Interviewer: The target is dihydrofolate reductase from unclassified Queuovirinae: MARPTVKAIVGVGNQGQIGLGTGLPWRSPEDLQFFKRETMGAVCIAGWKTFHSLPTLAGRSVALDPTDVSPEEVVGVFNDRQEIYIIGGAKTYERYAHLIDVWIISRVNFDGMADTYFDYSLLNCAGGHVTKSCHWPPFKEGNEDAKEN

The starting nanobody, numbered sequentially along its chain, is: QVQLVESGGGLVQAGGSLRLSCAASGRTSGILRMGWFRQAQGKEREFVATIKWYSGKTYYTNSVKGRFTISRDDATNTVYLQMNSLKPEDTAIYYCAALVLNVGPNPEDLGVRYYWGQGTQVTVSS

A model of the two together, with the target as the first chain:
Amino acid sequence: MARPTVKAIVGVGNQGQIGLGTGLPWRSPEDLQFFKRETMGAVCIAGWKTFHSLPTLAGRSVALDPTDVSPEEVVGVFNDRQEIYIIGGAKTYERYAHLIDVWIISRVNFDGMADTYFDYSLLNCAGGHVTKSCHWPPFKEGNEDAKEN
Amino acid sequence: QVQLVESGGGLVQAGGSLRLSCAASGRTSGILRMGWFRQAQGKEREFVATIKWYSGKTYYTNSVKGRFTISRDDATNTVYLQMNSLKPEDTAIYYCAALVLNVGPNPEDLGVRYYWGQGTQVTVSS
Repeated sequence: MARPTVKAIVGVGNQGQIGLGTGLPWRSPEDLQFFKRETMGAVCIAGWKTFHSLPTLAGRSVALDPTDVSPEEVVGVFNDRQEIYIIGGAKTYERYAHLIDVWIISRVNFDGMADTYFDYSLLNCAGGHVTKSCHWPPFKEGNEDAKEN
Repeated sequence: QVQLVESGGGLVQAGGSLRLSCAASGRTSGILRMGWFRQAQGKEREFVATIKWYSGKTYYTNSVKGRFTISRDDATNTVYLQMNSLKPEDTAIYYCAALVLNVGPNPEDLGVRYYWGQGTQVTVSS
């Protein structure tokens, strides 16, 4: 059975913000539209906190991350899929980091308060036998002309 | 939403063999593990053997190692327990179990759940 491509998708504020309480620190229709477009038709793996912070994900299926089961076993359930998405939060990204093939990092122009921050060291995580690639827009001043306020 | 149907139980003399089967049906795409438990009269249900569905890795309780073999056919979602060198102490109701990851939009259905078969009697006479 072939393994799906495992993608992680995360919105990150200007200082690395990804969460506040049980939800996102911001409201960004543009980031939500990007998230929807990227994940449409896919299975999304979510931790409990992230699941309850998002609206119903029309056109997608959600698996709540079962922390008593290895990430490898969870991914194996989806061997019939081309790709699956890890959609957060912080501990879920950490659990799956060694299996993530592609990171999709969406920059959100946000400078406000958060209690949870993205761990950029996860981008350097090697599973030993899987070539990682980071497929995301770079954090550059030129790219800030995109509509991401 | 997963149904498990056991077969292959029966009466056998000590030293004999039996092969149990368990077919899973329904929403089987989320199976993580399948396995066997047993319950002798007057005792608690105890673990016998399990197989991790996608890796094929197997685990056994000590009293059956070397005598019992669990295997799978993932095309038919069926697990087998080959029981050799049976002893009177192996007499029990044998239950198939599946550990299933439920996926979907309904939060009441999400998460990991155990599903159990009805059980099949194995009796080993001395």

Every structure and outcome here is a computed prediction, not a measurement.

Binder Ile31 only grazes target Val77. Does p.Ile31Thr tend to improve or spoil predicted binding?

Designer: It seems to do neither, so the starting design remains the current lead. Threonine grazes the same valine, suggesting that this position contributes little.

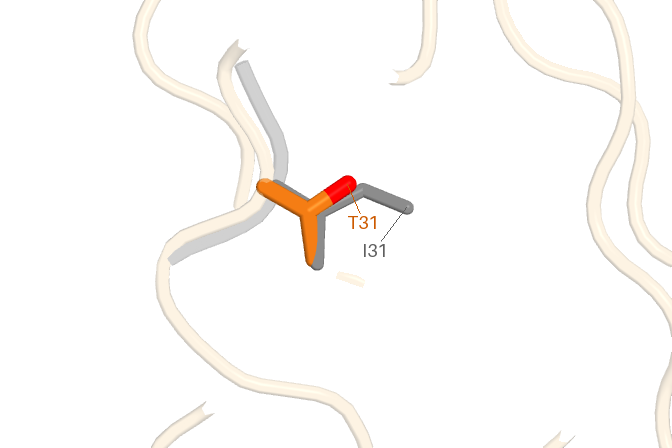
Close-up of p.Ile31Thr, with the old side chain gray and the new orange; target residues, otherwise blue, are too distant to be drawn. Here and below, any dashes link polar atoms that lie close in one sampled model; the text goes by what most predictions agree on, which may be fewer bonds.

Interviewer: Binder Tyr54 rests against target Gly76 and Val77, and binder Pro107 against target Phe51. Is the mutant with p.Tyr54His and p.Pro107Gly predicted to bind worse than the current lead?

Designer: No, better, and both replacements carry forward. His54 keeps both neighbours and hydrogen-bonds to the target's Gly76 backbone. Gly107 has no steady partner, and binder Leu110 loses target Leu64. The hydrogen bond or a more flexible CDR3 might help, but their effects can't be separated.

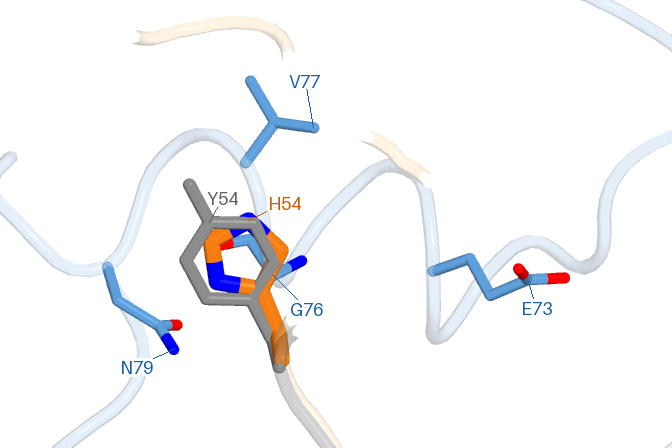
The p.Tyr54His replacement with target Glu73, Gly76, Val77 and Asn79.

Interviewer: Binder Leu32 lies against target Val69, Glu73 and Val77, and binder Leu101 against target Pro66 and Phe78. Do p.Leu32Trp and p.Leu101Tyr weaken or strengthen the modelled grip?

Designer: They weaken it greatly in the prediction, and no reliable binding arrangement emerges. Either aromatic ring may be too bulky for this largely nonpolar patch.

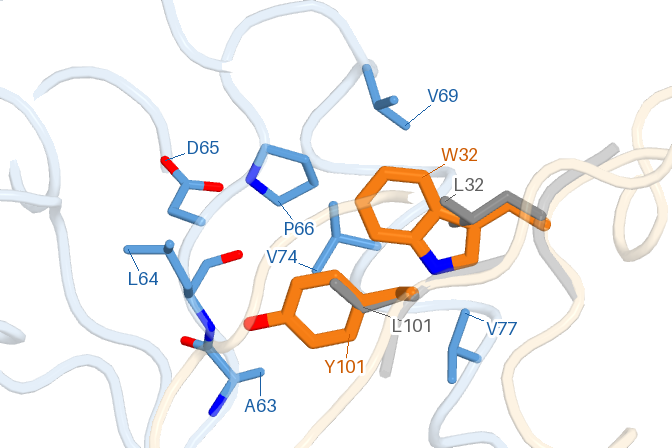
Overlay of p.Leu32Trp and p.Leu101Tyr with target Pro66, Val69 and Val77.

Interviewer: In CDR3, Val103 touches target Ala63 and Phe78. Does p.Val103Leu lose or gain predicted affinity?

Designer: It loses predicted affinity. Leucine meets the same residues, so the contacts don't explain the loss. Perhaps the shorter valine fits more comfortably.

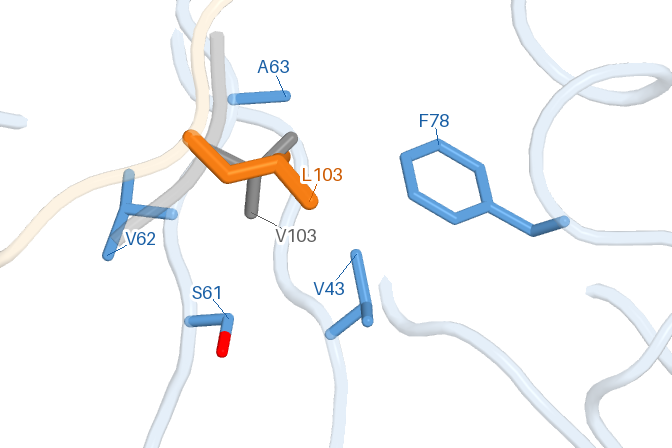
The p.Val103Leu replacement with target Ser61, Val62, Ala63 and Phe78.

Interviewer: In CDR1, Gly30 just brushes target Val77. Rank p.Gly30Lys against the current lead: which is expected to bind more strongly?

Designer: The current lead is predicted to be stronger. Lysine does settle against target Val77, and binder Asn106 reaches target Thr56, but binder Val103 loses target Ala63. Glycine's backbone freedom may matter more than the added contact.

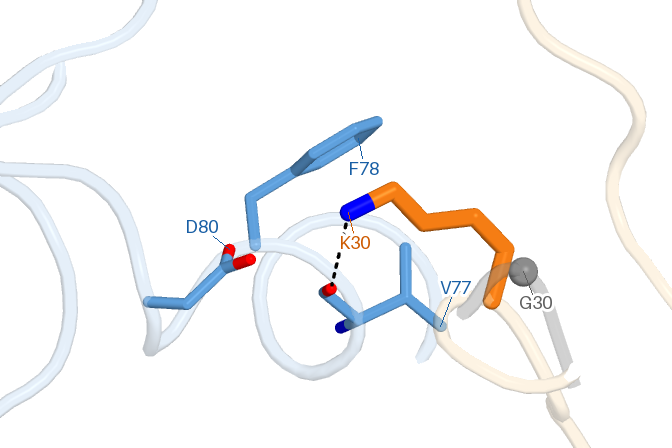
The p.Gly30Lys replacement with target Val77, Phe78 and Asp80.

Interviewer: Binder Tyr59 contacts target Cys134, while binder Gly111 skims target Leu64. Do p.Tyr59Arg and p.Gly111Ser improve or spoil predicted binding?

Designer: They spoil it badly, leaving no trustworthy predicted complex. Losing the aromatic contact or restricting the loop at its glycine could each be responsible.

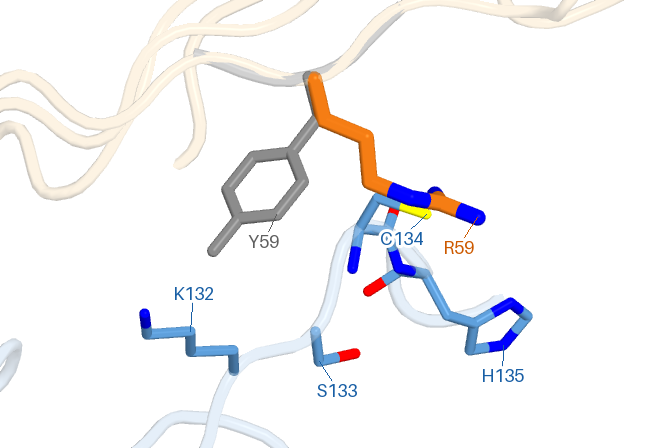
Overlay of p.Tyr59Arg with target Lys132, Ser133, Cys134 and His135.

Interviewer: Binder Leu110 leans on Phe51 in a target helix. Is p.Leu110Phe predicted to bind worse than the current lead?

Designer: No, they're comparable, so leucine stays. The binder shifts, and the new ring only grazes target Leu64. Binder Leu101 gains target Ala63 and Val77, binder Asp109 gains target His52, and binder Val103 loses target Ala63. These changes may cancel out.

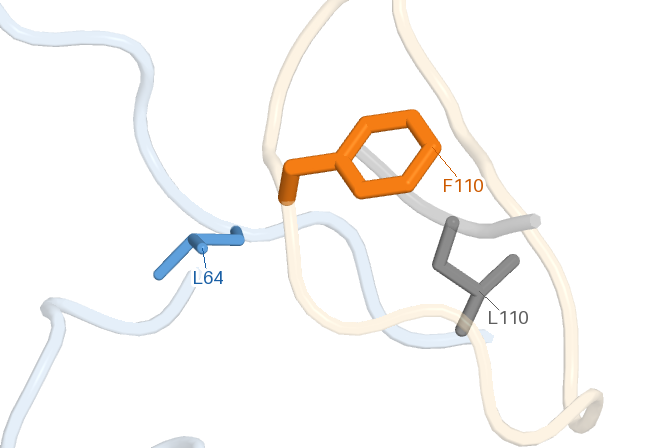
Overlay of p.Leu110Phe with target Leu64.

Interviewer: Binder Lys52 forms a salt bridge with target Glu73, and binder Gly111 lightly touches target Leu64. Do p.Lys52Arg and p.Gly111Thr weaken or strengthen the modelled grip?

Designer: The modelled grip weakens sharply, and the binder can't be placed reliably. Arginine keeps the charge but may have unsuitable geometry, or branched threonine may strain the loop. Both mutants that replace Gly111 fare poorly, though neither isolates it.

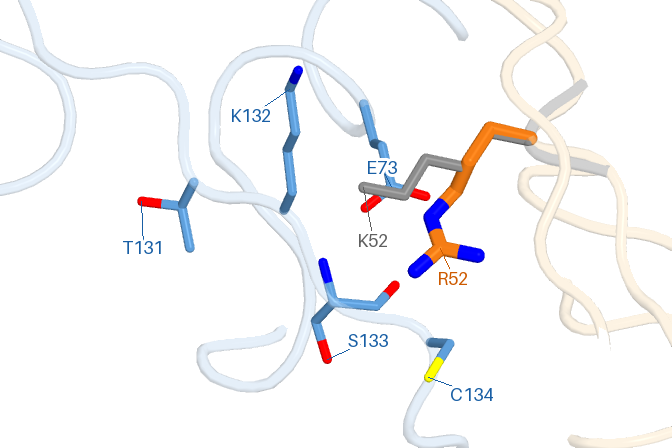
Overlay of p.Lys52Arg with target Glu73, Lys132 and Cys134.

Interviewer: Binder His54 hydrogen-bonds to target Gly76 and touches Val77 beside it, while binder Leu99 meets target Trp136. Does the mutant with p.His54Thr and p.Leu99Ile lose or gain predicted affinity?

Designer: It loses a great deal of predicted affinity. Thr54 retains only target Gly76, without the hydrogen bond, and Ile99 has no lasting contact. Either loss could outweigh a new hydrogen bond from binder Asn106 to the target's Pro55 backbone.

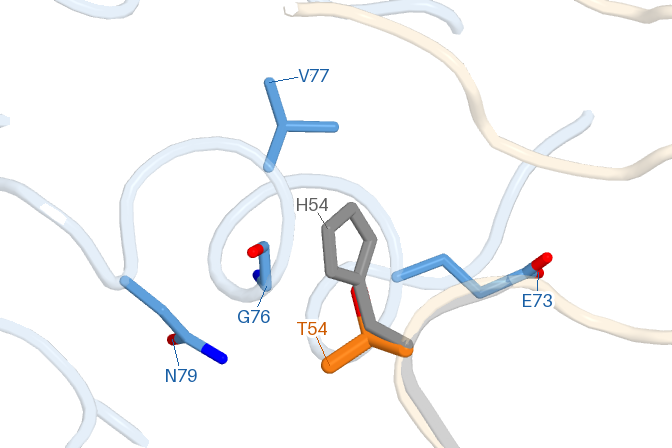
The p.His54Thr replacement with target Glu73, Gly76, Val77 and Asn79.

Interviewer: Binder Tyr59 sits against target Cys134, and binder Val112 against target Pro66. Rank p.Tyr59Trp with p.Val112Tyr against the current lead: which is expected to bind more strongly?

Designer: The predictions favor the current lead by far, and give the mutant no dependable placement. Both side chains grow, so crowding at either site is plausible.

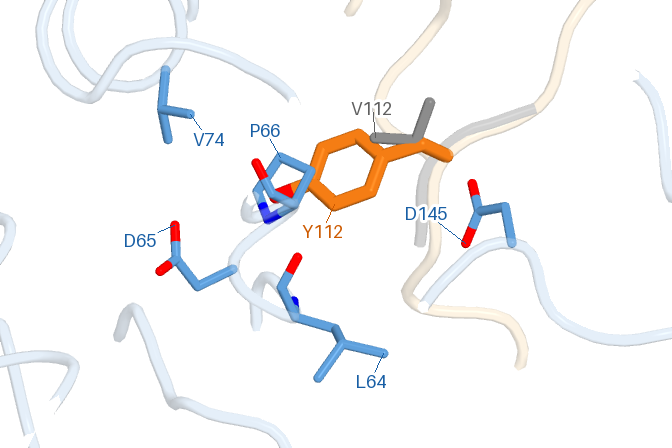
Overlay of p.Val112Tyr with target Leu64, Asp65 and Pro66.

Interviewer: Binder Lys52 pairs with target Glu73, and binder Val103 nestles against target Ala63 and Phe78. Do p.Lys52Phe and p.Val103Pro improve or spoil predicted binding?

Designer: They spoil it severely, with no convincing complex predicted. Phenylalanine cannot form the salt bridge, and proline might distort the neighbouring backbone hydrogen bond between binder Gly104 and target Val62.

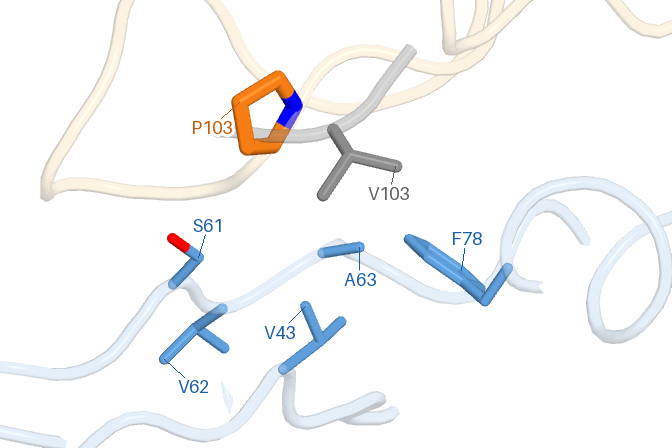
The p.Val103Pro replacement with target Val62, Ala63 and Phe78.

Interviewer: Binder Gly35 scarcely reaches target Trp136, while binder His54 touches target Gly76 and Val77, hydrogen-bonding to the former. Is the mutant with p.Gly35Arg and p.His54Tyr predicted to bind worse?

Designer: No, better, and it becomes the current lead. Arg35 has no steady target contact, and the restored Tyr54 keeps both neighbours without the hydrogen bond, so that bond appears dispensable. The binder shifts, its Asn106 gaining target Thr56 and its Val103 losing target Ala63. Arginine might act indirectly, but neither replacement can take sole credit.

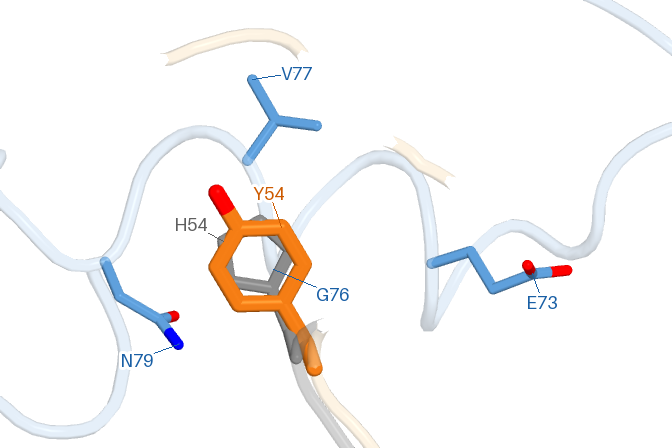
The p.His54Tyr replacement with target Glu73, Gly76, Val77 and Asn79.

Interviewer: Binder Arg33 makes a salt bridge to target Glu73, and binder Leu110 contacts target Phe51 and Val62. Do p.Arg33Ile and p.Leu110Val weaken or strengthen the modelled grip?

Designer: They weaken it drastically, and the predicted placement becomes uncertain. Isoleucine removes a charge pair, while valine may be too short to reach leucine's partners.

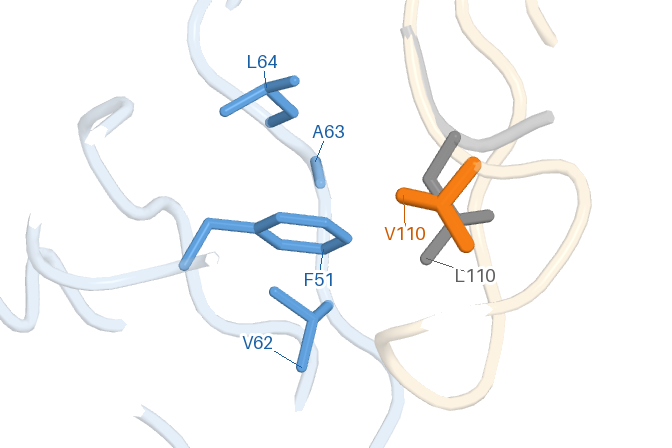
The p.Leu110Val replacement with target Phe51, Val62 and Leu64.

Interviewer: Binder Leu32 still touches target Val69, Glu73 and Val77. Does p.Leu32Arg lose or gain predicted affinity?

Designer: Predicted affinity falls steeply, with no credible arrangement. Despite the nearby glutamate, placing a charge between the target's valines is probably costly.

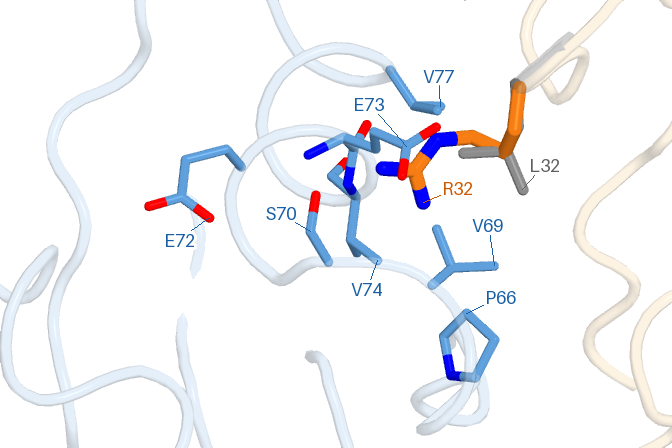
Overlay of p.Leu32Arg with target Val69, Glu73 and Val77.

Interviewer: Binder Leu32 has those same partners, and binder Asn102 brushes target Val62 and Ala63. Rank p.Leu32Tyr with p.Asn102Leu against the current lead: which is expected to bind more strongly?

Designer: The current lead is predicted to be far stronger, and the mutant's position is unresolved. Given the earlier Leu32 replacements, an ill-fitting tyrosine seems the likelier cause.

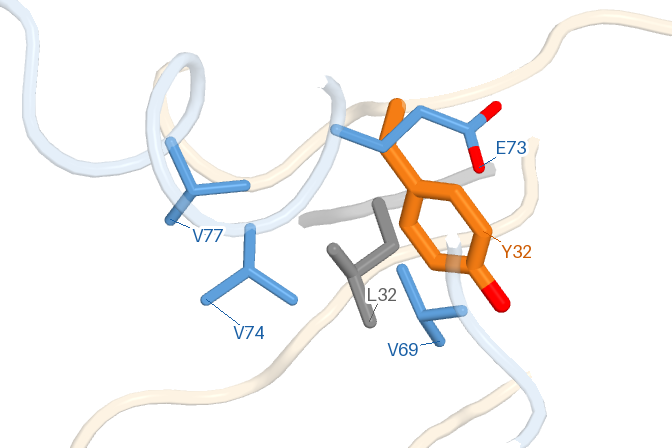
The p.Leu32Tyr replacement with target Val69, Glu73, Val74 and Val77.

Interviewer: With binder Asn102 only skimming target Val62 and Ala63, does p.Asn102Leu alone improve or spoil predicted binding?

Designer: It improves predicted binding and is kept. Leucine still only skims those residues, but binder Asn106 trades target Thr56 for target Leu54 and Leu57, so CDR3 may settle differently. This also points to tyrosine as the problem in the preceding mutant.

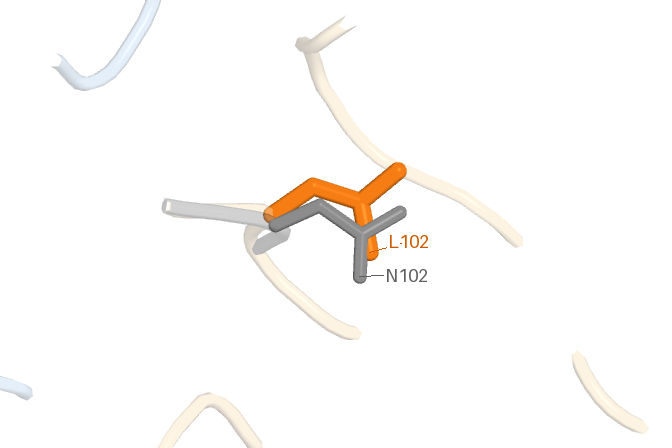
Close-up of p.Asn102Leu, with no target residue near enough to be drawn.

Interviewer: Which design is best overall?

Designer: The current lead, predicted to bind far better than the start, with a confidently modelled interface. It carries p.Gly35Arg, p.Asn102Leu and p.Pro107Gly: QVQLVESGGGLVQAGGSLRLSCAASGRTSGILRMRWFRQAQGKEREFVATIKWYSGKTYYTNSVKGRFTISRDDATNTVYLQMNSLKPEDTAIYYCAALVLLVGPNGEDLGVRYYWGQGTQVTVSS

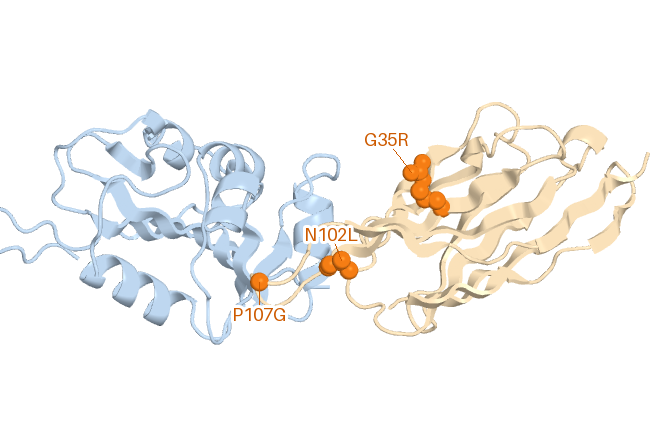
The whole final complex, with the target pale blue, the binder pale orange and side chains differing from the start as orange spheres.

Interviewer: What does this target want from a binder?

Designer: Along the target helix bearing Glu73, Gly76 and Val77, the predictions favor a binder with nonpolar Leu32, positive Arg33 and Lys52 for the glutamate, and a ring, tyrosine or histidine, at position 54.

In CDR3, they favor aliphatic Leu101, Val103, Leu110 and Val112 across target Phe51, Val62, Pro66 and Phe78. Binder Gly104 hydrogen-bonds to the backbone of target Val62, and binder Asn106 to that of target Pro55 and Leu57. Binder Leu102 seems to help indirectly.

They argue against arginine or aromatics at binder position 32, lysine at 30 and leucine at 103. Removing the salt bridges, enlarging Leu101 or Val112, and replacing Tyr59 or Gly111 in the binder also look risky, though that evidence comes only from paired replacements.